# A Nanobody Interface on a Photobacterium GIY-YIG Protein

The nanobody covers a surface of strands and flanking helices on its target, a GIY-YIG domain-containing protein from Photobacterium. All structures and binding effects described here come from computation, not experiment.

Target sequence: MSEQQSDLESSESSLNTEKLWYVYLIRTRSNSLYCGVTVDVERRFKQHQTGKQGAKSLKGKGPLTLAWSECIGNKRQAMQIEYRIKRLVKAKKEALIQGKWQVTSLLDSI

Starting nanobody sequence: QVQLVESGGGLVQPRGSLRLSCAASGFTVSFYRMSWYRQAPGKEREMVSTITLEESYTNYSDSVKGRFTISRDNAKNTVYLHMNSLKPEDTAVYYCNARDGLDDPWGQGTQVTVSS

A model of the two together, with the target as the first chain:
Amino acid sequence: MSEQQSDLESSESSLNTEKLWYVYLIRTRSNSLYCGVTVDVERRFKQHQTGKQGAKSLKGKGPLTLAWSECIGNKRQAMQIEYRIKRLVKAKKEALIQGKWQVTSLLDSI
Amino acid sequence: QVQLVESGGGLVQPRGSLRLSCAASGFTVSFYRMSWYRQAPGKEREMVSTITLEESYTNYSDSVKGRFTISRDNAKNTVYLHMNSLKPEDTAVYYCNARDGLDDPWGQGTQVTVSS
């Protein structure tokens, strides 16, 4: 009857409403920059540092530092920003890290 | 469980100094851009200062540049605002913030009052 629908709606509401996505830049030992997205920057950074569930391209490239992170919005928005940031030359990524421009300017131009 | 607790405000004479503290719990301050904002009566909340994750990069609004210094103590999970040469127009409630997203919580703030 309707009881199972009530439980499902509560579960879906809990899953759908509170997740904000971040875009981040990680600096490697060789001073390269890696860009990713996550709902939990601290947990994701630790995954990259330990190598277990981290990105394959970061394995063995420690020590790692978290150079930049910002809250973007939903997953689609964060993935769009990640794509745009990955295509930037390193000097523009460094300027972003330095706060010389704000990532929100990419949202406004999309 | 994310909490930001501002403290260190008070009544101070013009040209005086204060140090504000922002103690964070439930997250690690070095993983986020940290900012100070202020709101004077009848005015909109405005950014005062920002410290990036790589703390060599700090930014200030023009109204406080040269007088205020933001810093971070990662061991204490705390952000500071060192305020010097205070003016009556610096009177406001001061807030710290860890995230610029829609769900970023705001603390109660700490009142700074500079006598005229």

Numbering is sequential along each chain, without an antibody scheme. Initially, CDR1 meets the target's Tyr22, Glu42, Phe45 and Glu70, CDR2 lies along target residues 66 to 68 and reaches Arg27 and Gln98, and CDR3 touches the target's Leu20 and Tyr22. Every change is made in the nanobody, and each variant is compared with the parent sequence, the best design up to that point.

## Aromatic contacts and salt bridges

As a result of changing Arg99 to Trp and Asp103 to Leu in CDR3, predicted affinity falls sharply. Arg99 hydrogen-bonds to the target's Tyr22 in the parent, and Asp103 rests against the target's Leu20. The variant has no reliable pose, so neither hydrophobic replacement can be singled out.

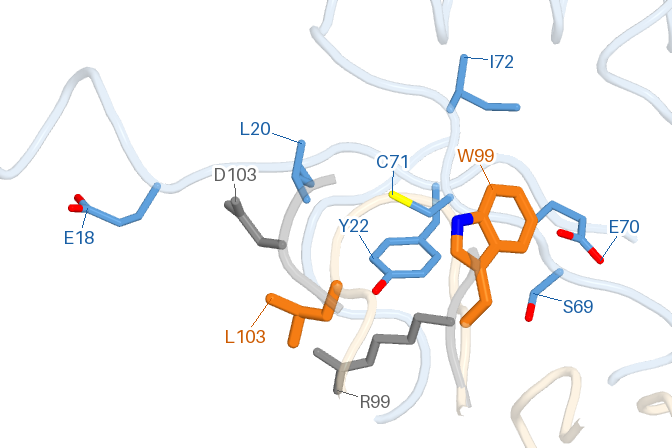
Arg99 to Trp and Asp103 to Leu, laid onto the parent's pose near target Leu20 and Tyr22, with old side chains gray, new ones orange and target residues blue. These views use one predicted model apiece and draw its polar contacts as dashes; a bond that most other predictions lack is treated as absent in the text.

The variant with Tyr32 to Met in CDR1 and Asn59 to Gln in CDR2 is seemingly a weaker binder when modelled, and its placement is uncertain. Tyr32 ordinarily lies against the target's Tyr22, while Asn59 only grazes the target. Losing the aromatic ring is a plausible cause.

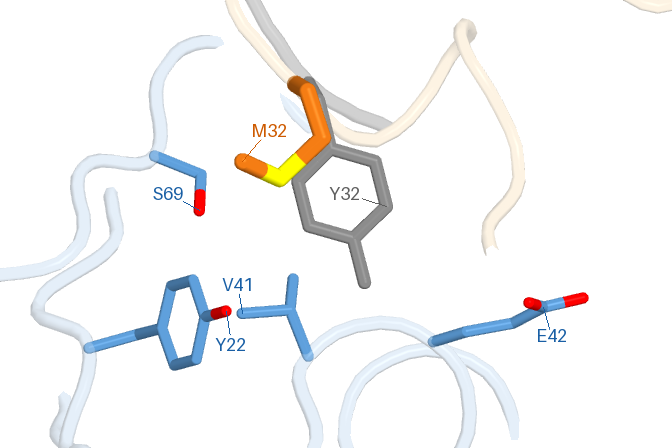
Tyr32 to Met, with target Tyr22, Val41 and Glu42.

Following Glu54 to Asp in CDR2, predicted binding is greatly reduced, and no dependable pose emerges. Glu54 forms a salt bridge with the target's Arg27. Aspartate keeps the charge but is one methylene shorter, which suggests that reach matters.

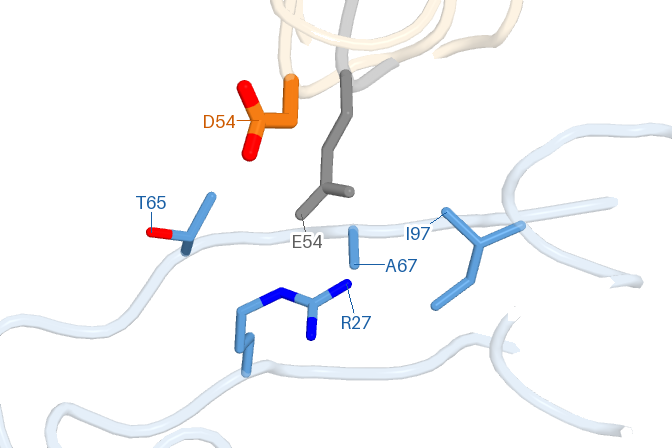
Glu54 to Asp, with target Arg27 and Ala67.

With Arg33 to His in CDR1 and Gly101 to Val in CDR3, predicted affinity drops steeply. The parent's Arg33 pairs with the target's Glu70, whereas Gly101 makes no stable contact. The new pose is unresolved, but a short, mostly neutral histidine probably cannot replace that salt bridge.

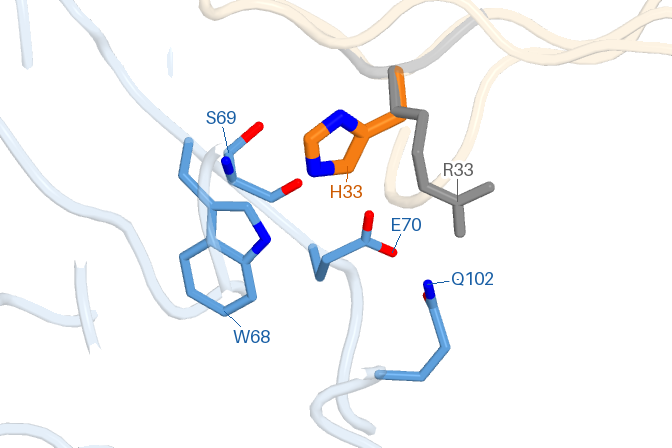
Arg33 to His, laid onto the parent's pose near target Trp68 and Glu70.

The variant with Arg33 to Tyr and Gly101 to Tyr is also modelled as a far weaker binder, without a trustworthy pose. The target's Glu70 again loses its positive partner, although replacing the flexible glycine could also disturb CDR3.

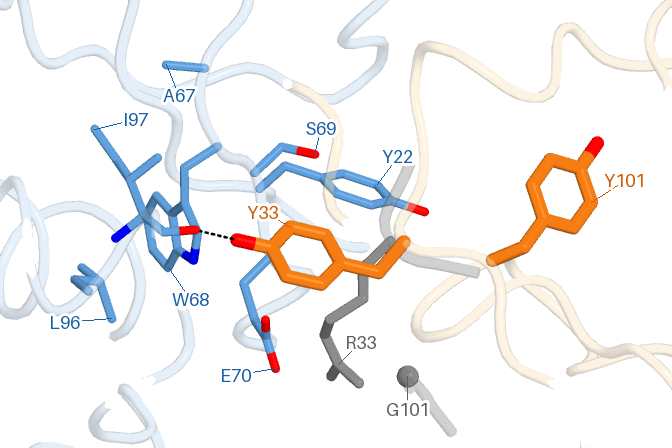
Arg33 to Tyr and Gly101 to Tyr, with target Tyr22, Trp68 and Glu70.

## The central strand and the surface around target Gln98

Following Leu53 to Ile in CDR2 and Asp103 to Asn, predicted binding is enhanced. Ile53 retains leucine's packing on the target's Leu66, Ala67 and Trp68 and adds Ser69, while Glu54 gains contact with the target's Ile97. Asn103 no longer holds against the target's Leu20. The branched isoleucine may fit the strand better, though the effects are not separated. Both changes enter the parent sequence.

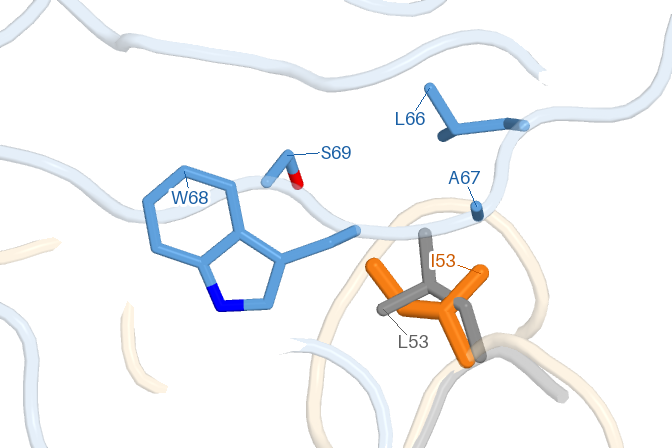
Leu53 to Ile, with target Leu66, Ala67, Trp68 and Ser69.

As a result of Thr52 to Val and Tyr57 to Phe in CDR2, predicted affinity decreases markedly, leaving no credible pose. Each change removes a hydroxyl. That of Tyr57 may matter because this residue hydrogen-bonds to the target's Gln98 in the current parent. Thr52 only brushes the target but could support its own loop.

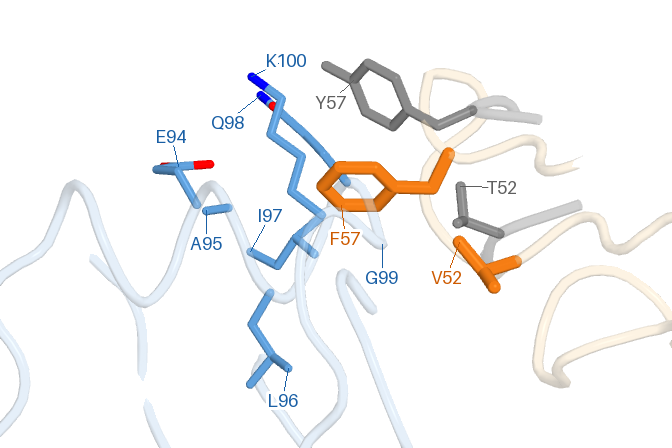
Thr52 to Val and Tyr57 to Phe, laid onto the parent's pose near target Ile97, Gln98 and Gly99.

Modelled with the target, the variant with Arg33 to Trp and Thr52 to Pro appears to bind far more weakly. Trp33 packs against the target's Trp68 and Gly99 but forfeits arginine's bonds to the target's Glu70 and Gln102. Pro52 makes little contact, and Tyr57 loses its hydrogen bond. Arg99 takes over the salt bridge to Glu70, apparently without making up for these losses.

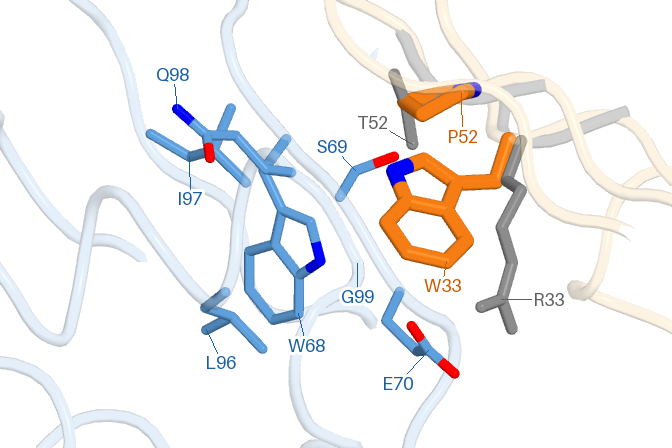
Arg33 to Trp and Thr52 to Pro, with target Trp68, Glu70 and Ile97.

## Around target Tyr22 and Glu42

Following Thr28 to Phe in CDR1 and Asp100 to Arg in CDR3, predicted binding improves. Phe28 packs on the target's Glu42 in place of threonine's hydrogen bond, and Tyr32 now bonds to that glutamate. Asp100 had no stable contact, whereas Arg100 hydrogen-bonds through its backbone to the target's Tyr22. These gains seem to outweigh the lost bonds from Phe31 to target Ser69 and from Tyr57 to target Gln98. Both changes are carried forward.

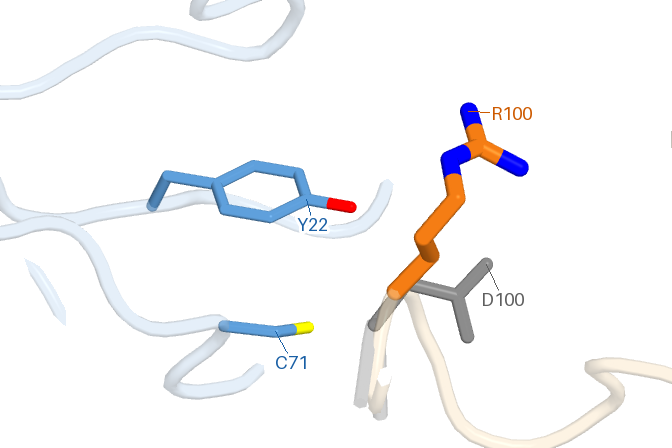
Asp100 to Arg, with target Tyr22 and Cys71.

With Gly101 to Ser and Leu102 to Tyr in CDR3, predicted affinity holds. Ser101 remains peripheral, and Tyr102 lies on the target's Leu20 as leucine did. The hydrogen bonds of Phe31 and Tyr57 return without evident benefit, and the parent sequence is retained.

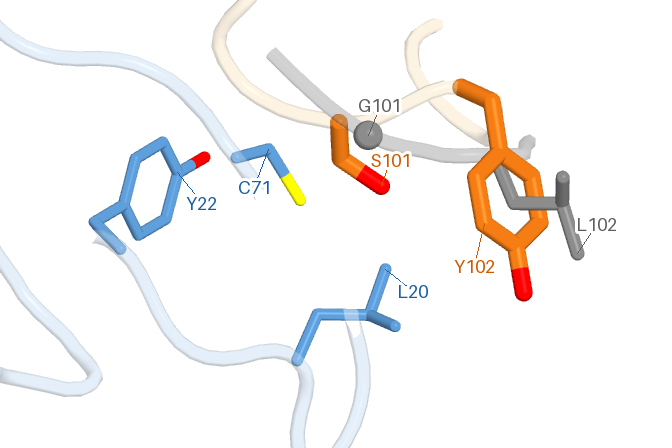
Gly101 to Ser and Leu102 to Tyr, with target Leu20, Tyr22 and Cys71.

## Polar groups in CDR1 and CDR2

The Glu54 to Tyr variant is modelled as a much weaker binder, with no settled pose. Although Glu54 sits near the like-charged target Glu94, its salt bridge to target Arg27 is probably worth more. Together with the aspartate result, this suggests a need for both charge and length.

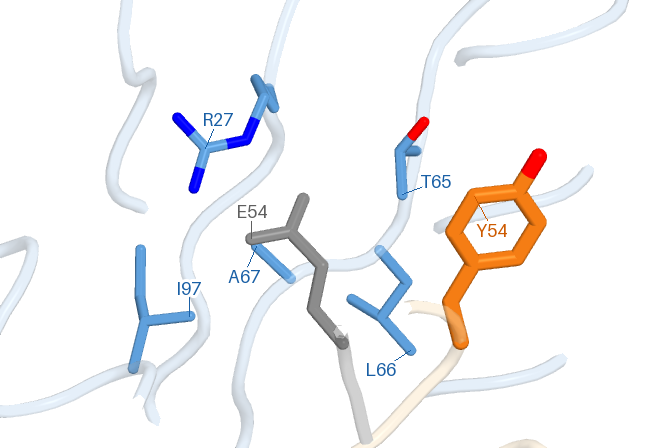
Glu54 to Tyr, with target Arg27, Ala67 and Ile97.

Following Tyr32 to Phe and Tyr57 to Phe, predicted binding is reduced. Phe32 keeps the contact with the target's Tyr22 but loses the packing on Val41 and Glu42 and the hydrogen bond to the latter. Phe57 still rests on the target's Gln98, so the hydroxyl at position 32 is the likelier loss.

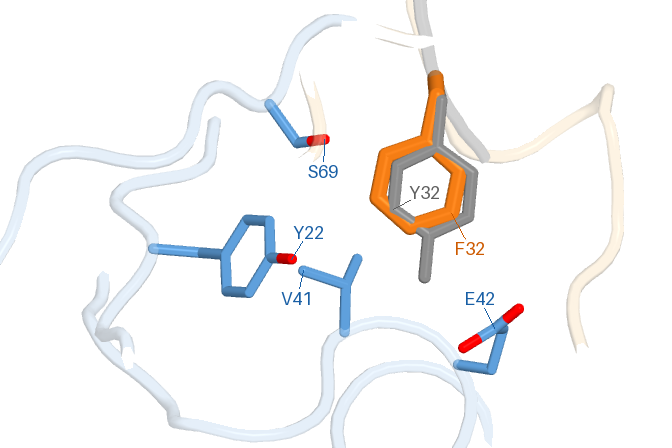
Tyr32 to Phe, with target Tyr22, Val41 and Glu42.

As a result of Phe27 to Asn in CDR1 and Thr52 to Ile, predicted affinity decreases steeply, and the pose becomes uncertain. Both original residues hardly reach the target, so contacts do not explain the result. Altered loop shape is one possibility.

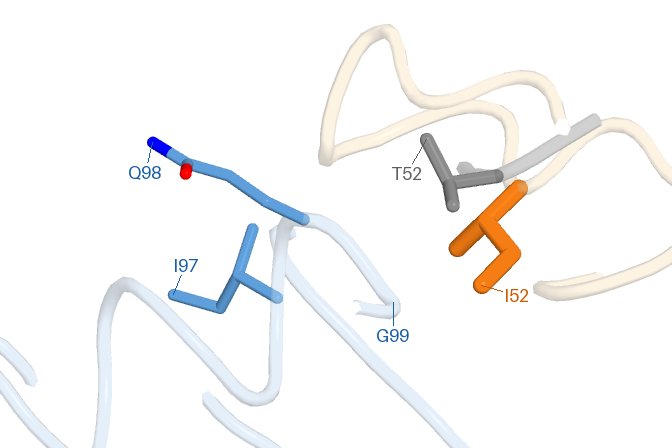
Thr52 to Ile, laid onto the parent's pose near target Ile97, Gln98 and Gly99.

## The interface rim

The Arg99 to Asn variant, modelled in complex with the target, is seemingly a stronger binder. In this parent, Arg99 only skims the target's Glu70, Cys71 and Thr104, and Asn99 skims Cys71 alone. No new contact accounts for the gain, though a small polar residue may suit the loop better than a bulky one. Asn99 joins the parent sequence.

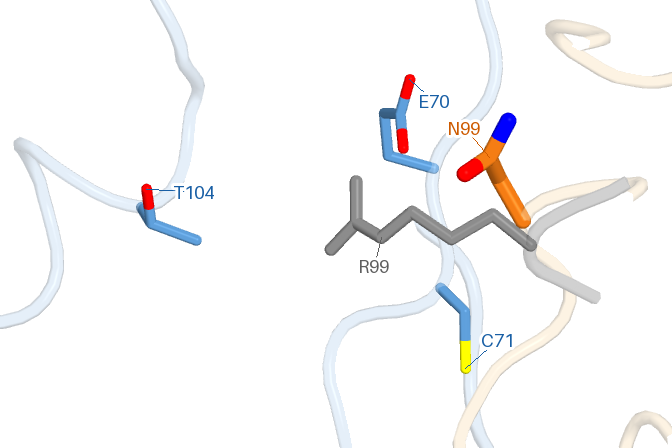
Arg99 to Asn, with target Glu70, Cys71 and Thr104.

Following Leu102 to Ile, predicted binding is essentially unaltered. Either isomer makes only glancing contact with the target's Leu20, and leucine stays.

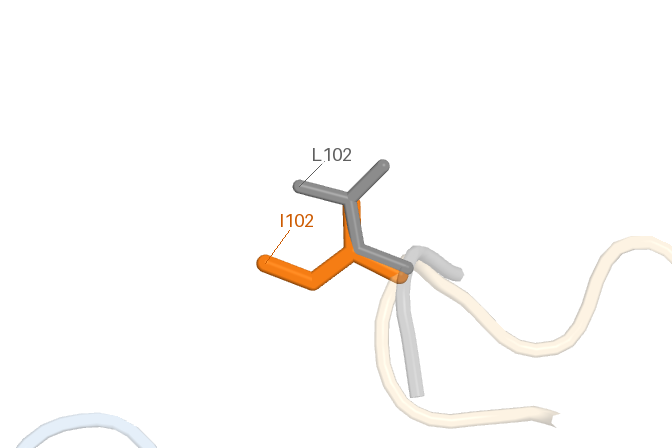
Leu102 to Ile, with no target residue close enough to be drawn.

With Tyr57 to His, predicted affinity stays about the same. Histidine's ring packs on the target's Gln98 as tyrosine's does. Phe31 regains its backbone bond, while Glu54 loses both its packing on target Arg27 and its proximity to target Glu94. Tyrosine is kept.

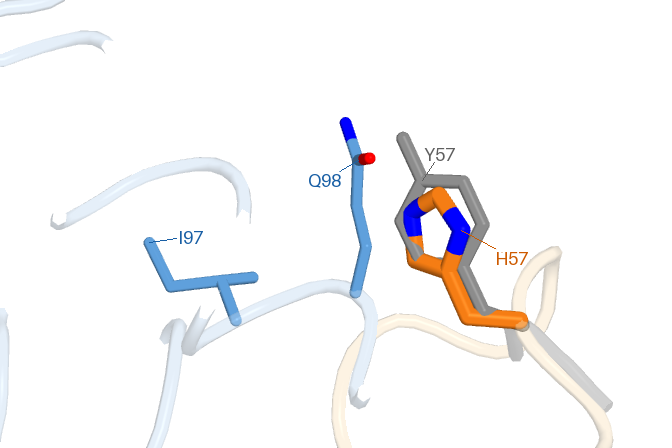
Tyr57 to His, with target Ile97 and Gln98.

## What the target asks of a binder

The best design carries Thr28 to Phe, Leu53 to Ile, Arg99 to Asn, Asp100 to Arg and Asp103 to Asn. It is predicted to bind far better than the starting nanobody, with a confidently modelled interface.

Final nanobody sequence: QVQLVESGGGLVQPRGSLRLSCAASGFFVSFYRMSWYRQAPGKEREMVSTITIEESYTNYSDSVKGRFTISRDNAKNTVYLHMNSLKPEDTAVYYCNANRGLNDPWGQGTQVTVSS

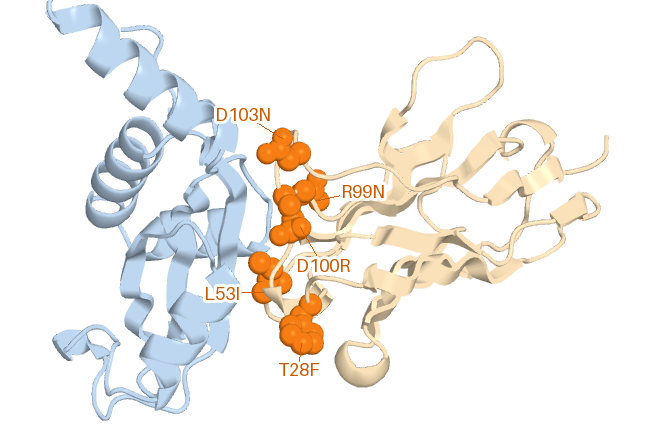
The whole final complex, with the target pale blue, the nanobody pale orange and the changed side chains as orange spheres.

The predictions favor two salt bridges, from Arg33 to target Glu70 and from a full-length Glu54 to target Arg27. They also favor an aromatic CDR1, with Phe28 and Phe31 covering the target helix around Glu42 and Tyr32 supplying both a ring for target Tyr22 and a hydroxyl for Glu42. Hydrophobic Ile53 covers the central strand, and Arg100 offers a backbone bond to target Tyr22, although Phe28, Ile53 and Arg100 each arrived alongside another change.

Position 99 does best with a small polar residue, position 57 accepts tyrosine or histidine against target Gln98, and position 102 tolerates several bulky side chains. The predictions argue against shortening or neutralizing Glu54 and, from paired changes only, against removing the charge of Arg33 or the hydroxyls of Tyr32 and Thr52.